Shaping a nanobody against a phasin domain

The target, a phasin domain-containing protein from Rhodospirillales, presents a largely helical site where hydrophobic side chains lie among charged and polar ones. The chemical problem is to cover the greasy surface without stripping water from polar groups that then find no partner.

Target sequence: MSDTEVLTPLEEAAFPFLQHAVLLDQARGALAILDKALIQNADLWLRLSEHAALNGAEITGEVMDFINRTATFTAKVAKSLQGEVDNDLIDKLIALNFNMSEAILKGGSPVSG

Starting nanobody: EVQLVESGGGVVQPGGSLRLSCAASGFSSRFTIMYWYRQAAGIERELIASIIGDVFPDYVDSVKGRFTISRDNSENTMYLQMNSLRAEDTGLYYCAARTYSLRGPATEYWGQGTLVTVSS

Computed backbone of the complex, before any changes:
Amino acid sequence: MSDTEVLTPLEEAAFPFLQHAVLLDQARGALAILDKALIQNADLWLRLSEHAALNGAEITGEVMDFINRTATFTAKVAKSLQGEVDNDLIDKLIALNFNMSEAILKGGSPVSG
Amino acid sequence: EVQLVESGGGVVQPGGSLRLSCAASGFSSRFTIMYWYRQAAGIERELIASIIGDVFPDYVDSVKGRFTISRDNSENTMYLQMNSLRAEDTGLYYCAARTYSLRGPATEYWGQGTLVTVSS
């Protein structure tokens, strides 16, 4: 089927976060896969944090703070899960990825929390 | 409250097709992943397909190309179209949903299951 439209720039920016939400959800049952998924998701958030820092004139302080705190959080979770699974932390990561995708598609700020 | 009710299971010959339905009530797709699982006798329940809203279908290798997950948001119903069925597809098929929140734990919902038998 080739009648699907090409992704818009906003969809291209948002879809990695949805893809990572699915990846994390599916990986919770397999520790080796989960470790890789956590590292990849931390890299996604780190790259977002770096991009936001370079383009800060377009980003409010609240959004920048959310992105930075989330990048720090994802990095810590990826490090701390070496050898242990915590479903509450995985659920939080999934929710954060959903929130970022929603914010990008709406052109608005992520929900604080 | 969310309720998930499967239907469409039955007996079918190898190579045949079935379409399973999962009717959701009280359901919202916001921050939600929906799933089909199956459980054959003597085997742990296994994830076979997932979807976010009506996008991002994903499948385990054993069903890729044969099964299609989809969702009709206007009817609040998820489907699993199963083609080219094989004996090893026999089992109890469950729909499930997991709703995520920034402010609390995720909530998980399960249907009761619908039986699929691929045999003569």
């Amino acid at each position: 089927m080739s009648d699907t439209e090409v992704l818009t720039p906003l969809e291209e920016a948002a879809f990695p976060f949805l893809q990572h939400a699915v990846l994390l959800d599916q990986a919770r049952g397999a520790l080796a896969i989960l470790d890789k998924a956590l590292i990849q998701n931390a890299d996604l958030w780190l790259r977002l944090s770096e991009h936001a820092a370079l383009n800060g004139a377009e980003i409010t302080g609240e959004v920048m703070d959310f992105i930075n705190r989330t990048a720090t959080f994802t990095a810590k979770v990826a490090k701390s899960l070496q050898g242990e699974v915590d479903n509450d932390l995985i659920d939080k990561l999934i929710a954060l990825n959903f929130n970022m995708s929603e914010a990008i598609l709406k052109g608005g700020s992520p929900v604080s929390g | 409250e969310v309720q998930l009710v499967e239907s469409g299971g039955g007996v079918v010959q190898p190579g045949g097709s079935l379409r399973l339905s999962c009717a959701a009530s009280g359901f919202s797709s916001r921050f939600t992943i929906m799933y089909w699982y199956r459980q054959a006798a003597g085997i742990e329940r296994e994830l076979i397909a997932s979807i976010i809203g009506d996008v991002f279908p994903d499948y385990v290798d054993s069903v890729k190309g044969r099964f299609t997950i989809s969702r009709d948001n206007s009817e609040n119903t998820m489907y699993l179209q199963m083609n080219s069925l094989r004996a090893e597809d026999t089992g109890l098929y469950y729909c499930a949903a997991r709703t995520y929140s920034l402010r609390g734990p995720a909530t998980e919902y399960w249907g009761q299951g619908t039986l699929v038998t691929v045999s003569s």

Every structure and verdict here comes from calculation, and no affinity has been measured. Each candidate is built on and compared with the reference, the best design so far. Swaps are always in the nanobody, within its binding loops CDR1, CDR2 and CDR3, and numbering runs sequentially along each chain instead of following an antibody scheme.

1. Phenylalanine 31 to asparagine in CDR1 comes with aspartate 58 to tyrosine in CDR2. Phe31 rests on target Phe98 and Asn99, while Asp58 hydrogen-bonds to target Gln26. The pair is predicted to be neutral, so the starting design remains the reference. Asn31 still meets Phe98 and hydrogen-bonds to Asn99, and Tyr58 lies against Gln26. A hydrogen bond gained in one place may offset one lost in another.

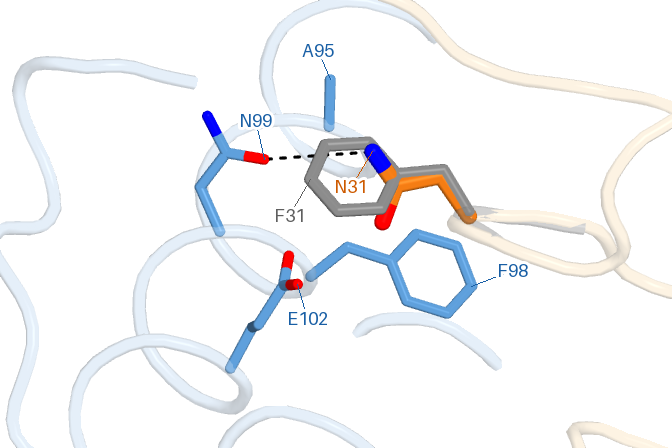
Phenylalanine 31 to asparagine, with the old side chain gray, the new one orange, and target Ala95, Phe98, Asn99 and Glu102 blue. Throughout, dashed lines are the polar contacts of just the one model drawn; the discussion ignores those that don't recur across predictions.

2. Phenylalanine 31 to asparagine returns with two CDR2 swaps, isoleucine 52 to valine and valine 55 to arginine. Ile52 touches target Leu18, Val22 and Phe98, whereas Val55 has no consistent partner. The calculation strongly favors this candidate, which becomes the reference. Asn31 behaves as before, Val52 keeps Val22 and Phe98, and Arg55 forms salt bridges with target Glu5 and Glu11. Charge pairing plausibly helps, but no swap can be credited alone.

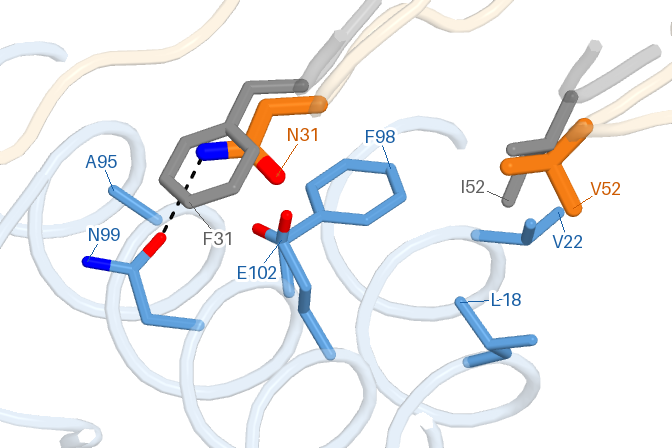
Isoleucine 52 to valine and phenylalanine 31 to asparagine, near target Leu18, Val22, Phe98 and Asn99.

3. In CDR3, tyrosine 100 to methionine accompanies serine 101 to leucine. Tyr100 hydrogen-bonds to target Asp25 and Arg28 and lies across Asp91, Ile94, Ala95 and Phe98; Ser101 grazes target Ala95 and Gly113. The candidate is expected to be a far weaker binder and is dropped. It cannot be placed reliably on the target, perhaps because methionine lacks both the ring and the hydroxyl, although Leu101 may contribute.

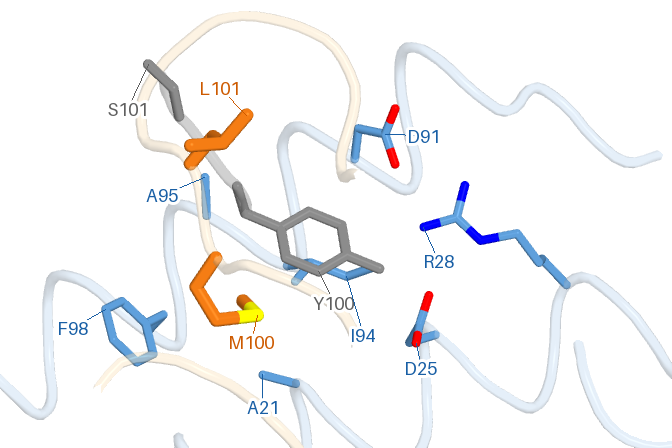
Tyrosine 100 to methionine and serine 101 to leucine, near target Asp25, Arg28, Asp91 and Phe98.

4. Aspartate 58 to tyrosine is now tried alone, replacing the hydrogen-bond partner of target Gln26. The swap is predicted to be beneficial and joins the reference. Tyr58 lies against Gln26, Val52 reaches target Leu18, and Tyr100 shifts a hydrogen bond from target Asp25 to Asp91. A broad ring may cover glutamine better while removing negative charge near an acidic surface. Its companions in candidate 1 may have masked this gain.

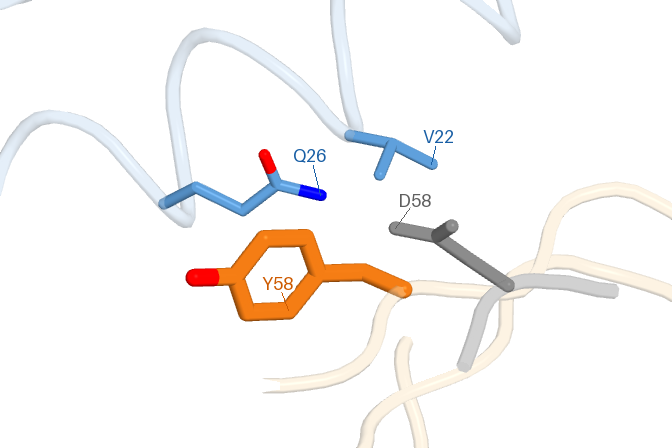
Aspartate 58 to tyrosine, beside target Val22 and Gln26.

5. Tyrosine 35 to leucine replaces a CDR1 residue that touches and hydrogen-bonds to target Asp25. The score is about level, and the reference stands. Leu35 hardly reaches Asp25, but nanobody Arg98 moves its salt bridge there from target Asp91, while Tyr100 loses its hydrogen bonds to target Arg28 and Asp91. New contacts, including Ile33 with target Val22, may compensate for the losses.

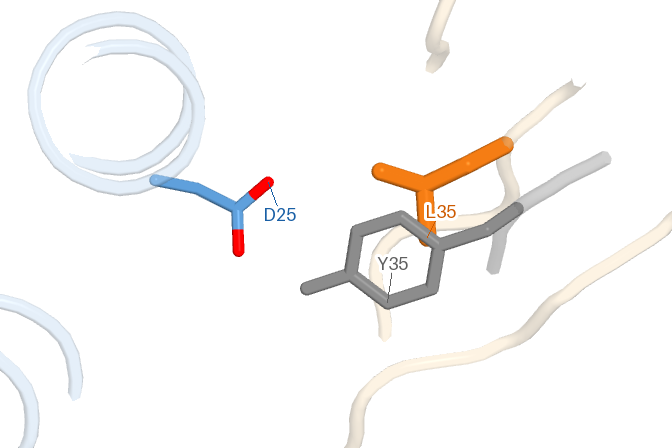
Tyrosine 35 to leucine, beside target Asp25.

6. Asparagine 31 to glycine removes a CDR1 side chain resting on target Phe98. The calculation has no clear preference, so Asn31 stays. Gly31 only brushes Phe98, suggesting that this contact contributes little.

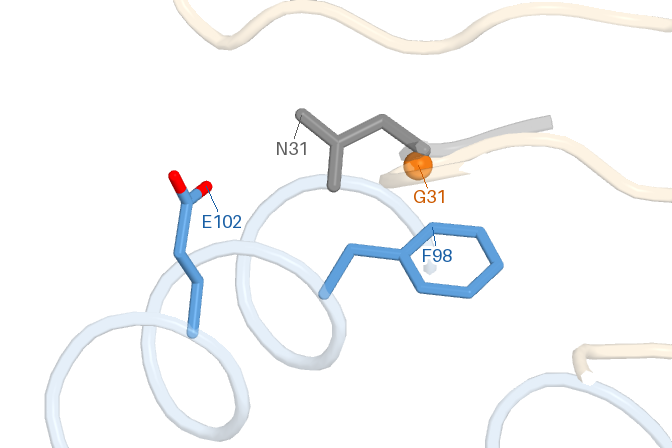
Asparagine 31 to glycine, near target Phe98 and Glu102.

7. Isoleucine 33 to leucine reshapes a CDR1 side chain that meets target Asp25 and Phe98. The candidate is inferior by the score and is set aside. Leu33 keeps both partners. Tyr100 loses its hydrogen bond to target Asp91, but that also happens in neutral candidate 5, so the contacts do not fully explain the result. Isoleucine's branching may simply fit better.

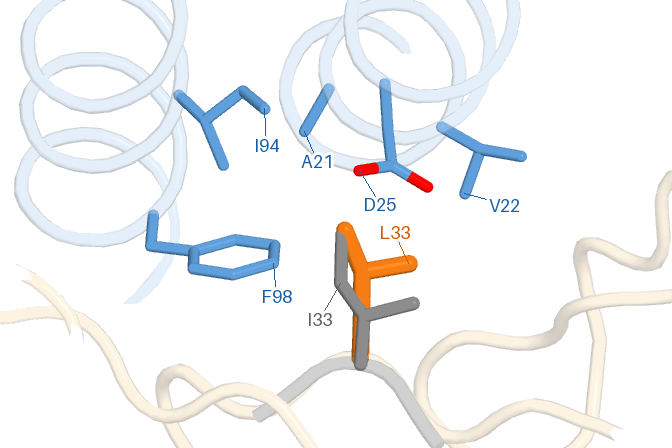
Isoleucine 33 to leucine, near target Val22, Asp25 and Phe98.

8. Glycine 53 to methionine in CDR2 is paired with leucine 102 to valine in CDR3. Gly53 has no lasting contact, while Leu102 covers target Ala95, Leu96 and Asn99. The predicted effect is neutral, and neither swap is kept. Met53 reaches target Leu18; Val102 retains leucine's partners and adds a backbone hydrogen bond to target Lys92. Extra contacts need not bring a net gain.

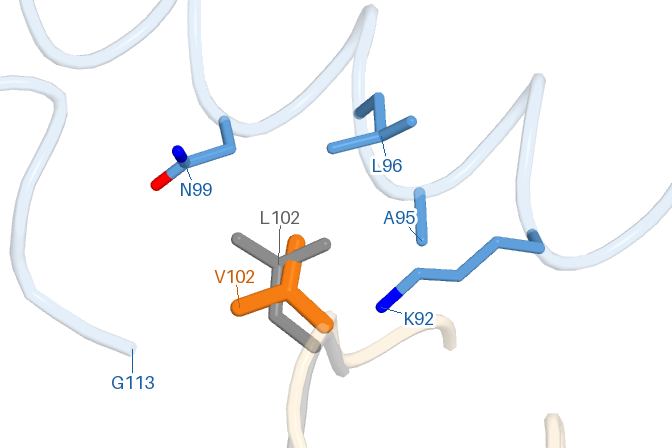
Leucine 102 to valine, near target Lys92, Ala95, Leu96 and Asn99.

9. Valine 52 to methionine comes with serine 101 to isoleucine. Val52 sits among target Leu18, Val22 and Phe98, and Ser101 skims target Ala95. The calculation disfavors the pair, leaving the reference unchanged. Met52 loses Leu18, Ile101 adds no contact, and Tyr100 trades its hydrogen bond to target Asp91 for Asp25. A long, flexible side chain may suit position 52 poorly, though the swaps are not separated.

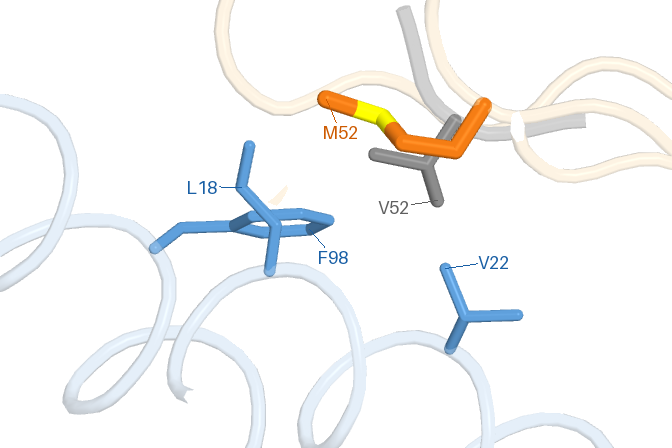
Valine 52 to methionine, among target Leu18, Val22 and Phe98.

10. Valine 52 to alanine, at the same hydrophobic patch, is combined with arginine 55 to valine. In the current reference, Arg55 leans on target Phe15. A weaker binder is expected, and both swaps are discarded. Ala52 scarcely reaches target Leu18 and Val22, and Val55 only grazes Leu18. Reduced packing at either position could account for the decline.

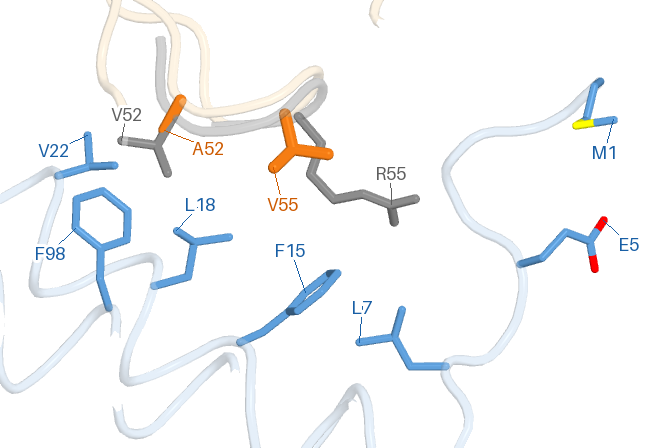
Valine 52 to alanine and arginine 55 to valine, near target Glu5, Phe15, Leu18 and Val22.

11. This candidate combines asparagine 31 to aspartate, phenylalanine 56 to proline and tyrosine 100 to tryptophan. Asn31 touches target Phe98, Phe56 in CDR2 covers target Phe15, Leu18 and Gln19, and Tyr100 hydrogen-bonds to target Arg28 and Asp91. The set is predicted to be severely deleterious and is rejected. No dependable binding arrangement emerges. Added negative charge, a lost ring at 56 and extra bulk at 100 are all possible causes.

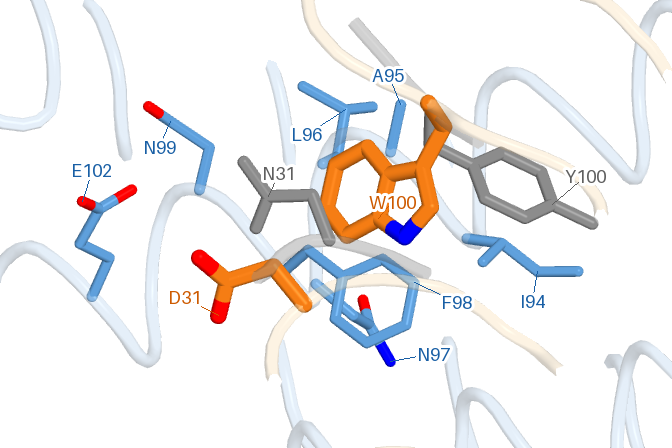
Tyrosine 100 to tryptophan and asparagine 31 to aspartate, laid onto the reference pose near target Ile94, Phe98 and Glu102.

12. Threonine 32 to isoleucine in CDR1 accompanies alanine 106 to proline in CDR3. Thr32 brushes target Phe98, and Ala106 rests against target Asp91. Superior by the score, this candidate becomes the reference. Both positions keep their contacts, while nanobody Arg30 no longer sits close to the similarly charged target Lys106. Less repulsion or a proline-stiffened loop might help, but neither swap is isolated.

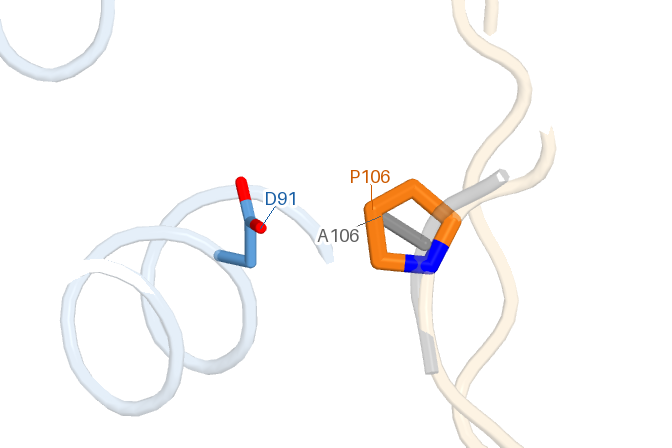
Alanine 106 to proline, beside target Asp91.

13. Asparagine 31 to isoleucine changes a residue that now touches target Phe98 and hydrogen-bonds to target Glu102. The calculation strongly disfavors it, and Asn31 is retained. Ile31 presses against target Leu18, Phe98 and Glu102 without that bond. Since phenylalanine and glycine appear tolerable in earlier designs, lost polarity seems insufficient as an explanation. Branching close to the backbone, now next to Ile32, may strain the loop or crowd the glutamate.

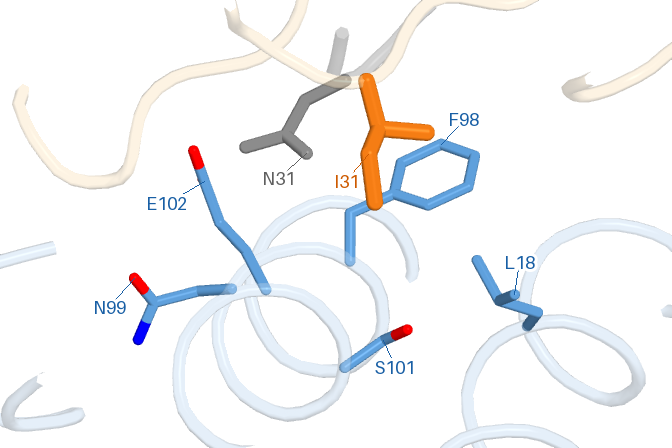
Asparagine 31 to isoleucine, near target Leu18, Phe98 and Glu102.

14. Isoleucine 33 to tyrosine, valine 52 to leucine and phenylalanine 56 to valine are made together. The original residues collectively cover target Phe15, Leu18, Gln19, Val22, Asp25 and Phe98. This candidate is expected to bind much more weakly and is not kept. Its position on the target is uncertain, but crowding at 33 and 52 or lost coverage at 56 could spoil the fit.

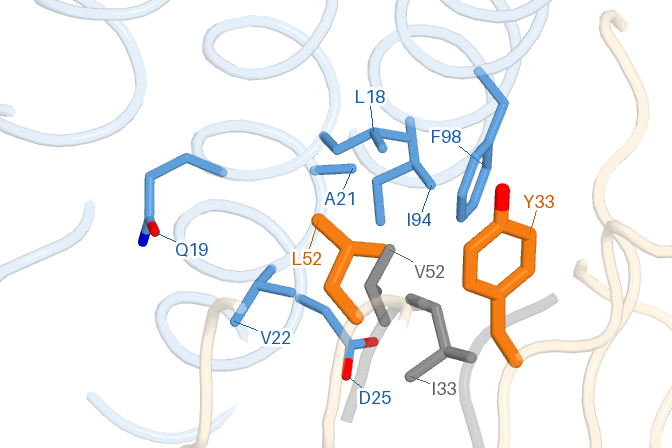
Valine 52 to leucine and isoleucine 33 to tyrosine, laid onto the reference pose near target Leu18, Val22, Asp25 and Phe98.

15. The same residues, with the same partners, receive different swaps: isoleucine 33 to aspartate, valine 52 to tyrosine and phenylalanine 56 to histidine. The result is far inferior by the score, and the reference holds. Without a trustworthy complex, explanations are tentative: Asp33 may repel target Asp25, Tyr52 may be too large, and His56 offers less hydrophobic surface.

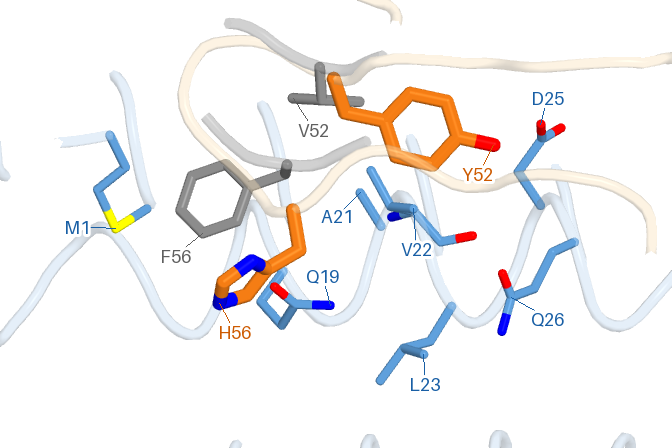
Valine 52 to tyrosine and phenylalanine 56 to histidine, laid onto the reference pose near target Gln19, Val22 and Gln26.

16. Leucine 102 to serine alters the CDR3 residue lying over target Ala95, Leu96 and Asn99. The swap is predicted to be deleterious, so leucine stays. Ser102 makes only glancing contact with target Asn99 and Ser112. Valine preserves the packing in candidate 8, which suggests that nonpolar coverage matters more here than exact length.

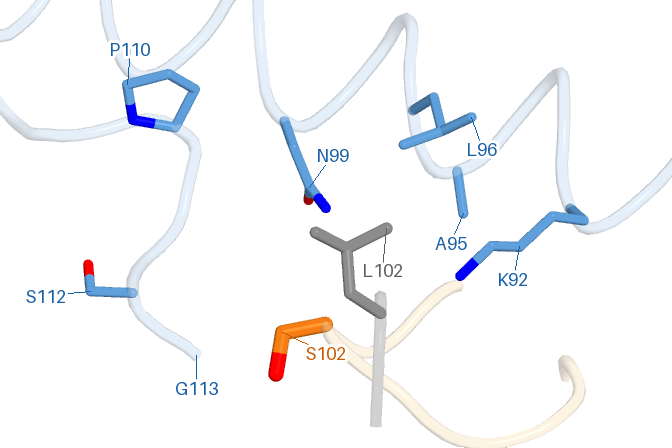
Leucine 102 to serine, near target Ala95, Leu96, Asn99 and Ser112.

The best design overall is candidate 12, which carries Asn31, Ile32, Val52, Arg55, Tyr58 and Pro106. Its interface is modelled with confidence, and it is expected to be a far stronger binder than the starting nanobody.

Final nanobody: EVQLVESGGGVVQPGGSLRLSCAASGFSSRNIIMYWYRQAAGIERELIASIVGDRFPYYVDSVKGRFTISRDNSENTMYLQMNSLRAEDTGLYYCAARTYSLRGPPTEYWGQGTLVTVSS

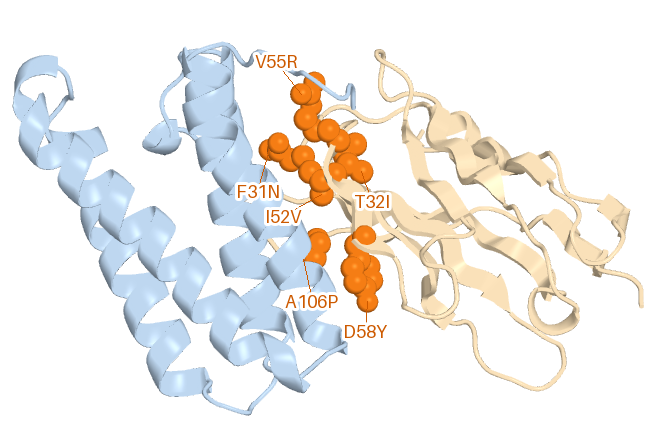
The final complex, with the target pale blue, the nanobody pale orange, and side chains that differ from the start as orange spheres.

The predictions favor closely fitted nonpolar side chains over target Phe15, Leu18, Val22 and Phe98: isoleucine at nanobody position 33 and, on evidence from combined swaps, compact valine at 52 and an aromatic ring at 56. In CDR3, Tyr100 appears to anchor the interface through both packing and hydrogen bonds, while leucine or valine at 102 covers target Ala95 and Leu96.

Around that core, the calculation prefers tyrosine at 58 against target Gln26. Arg55, near target Glu5, belongs to a favored combination, as do Ile32 and Pro106. Position 35 tolerates leucine, and position 31 tolerates glycine. The predictions argue against isoleucine at 31, leucine at 33 and serine at 102, and every combination that replaces Phe56 or Tyr100 is strongly disfavored.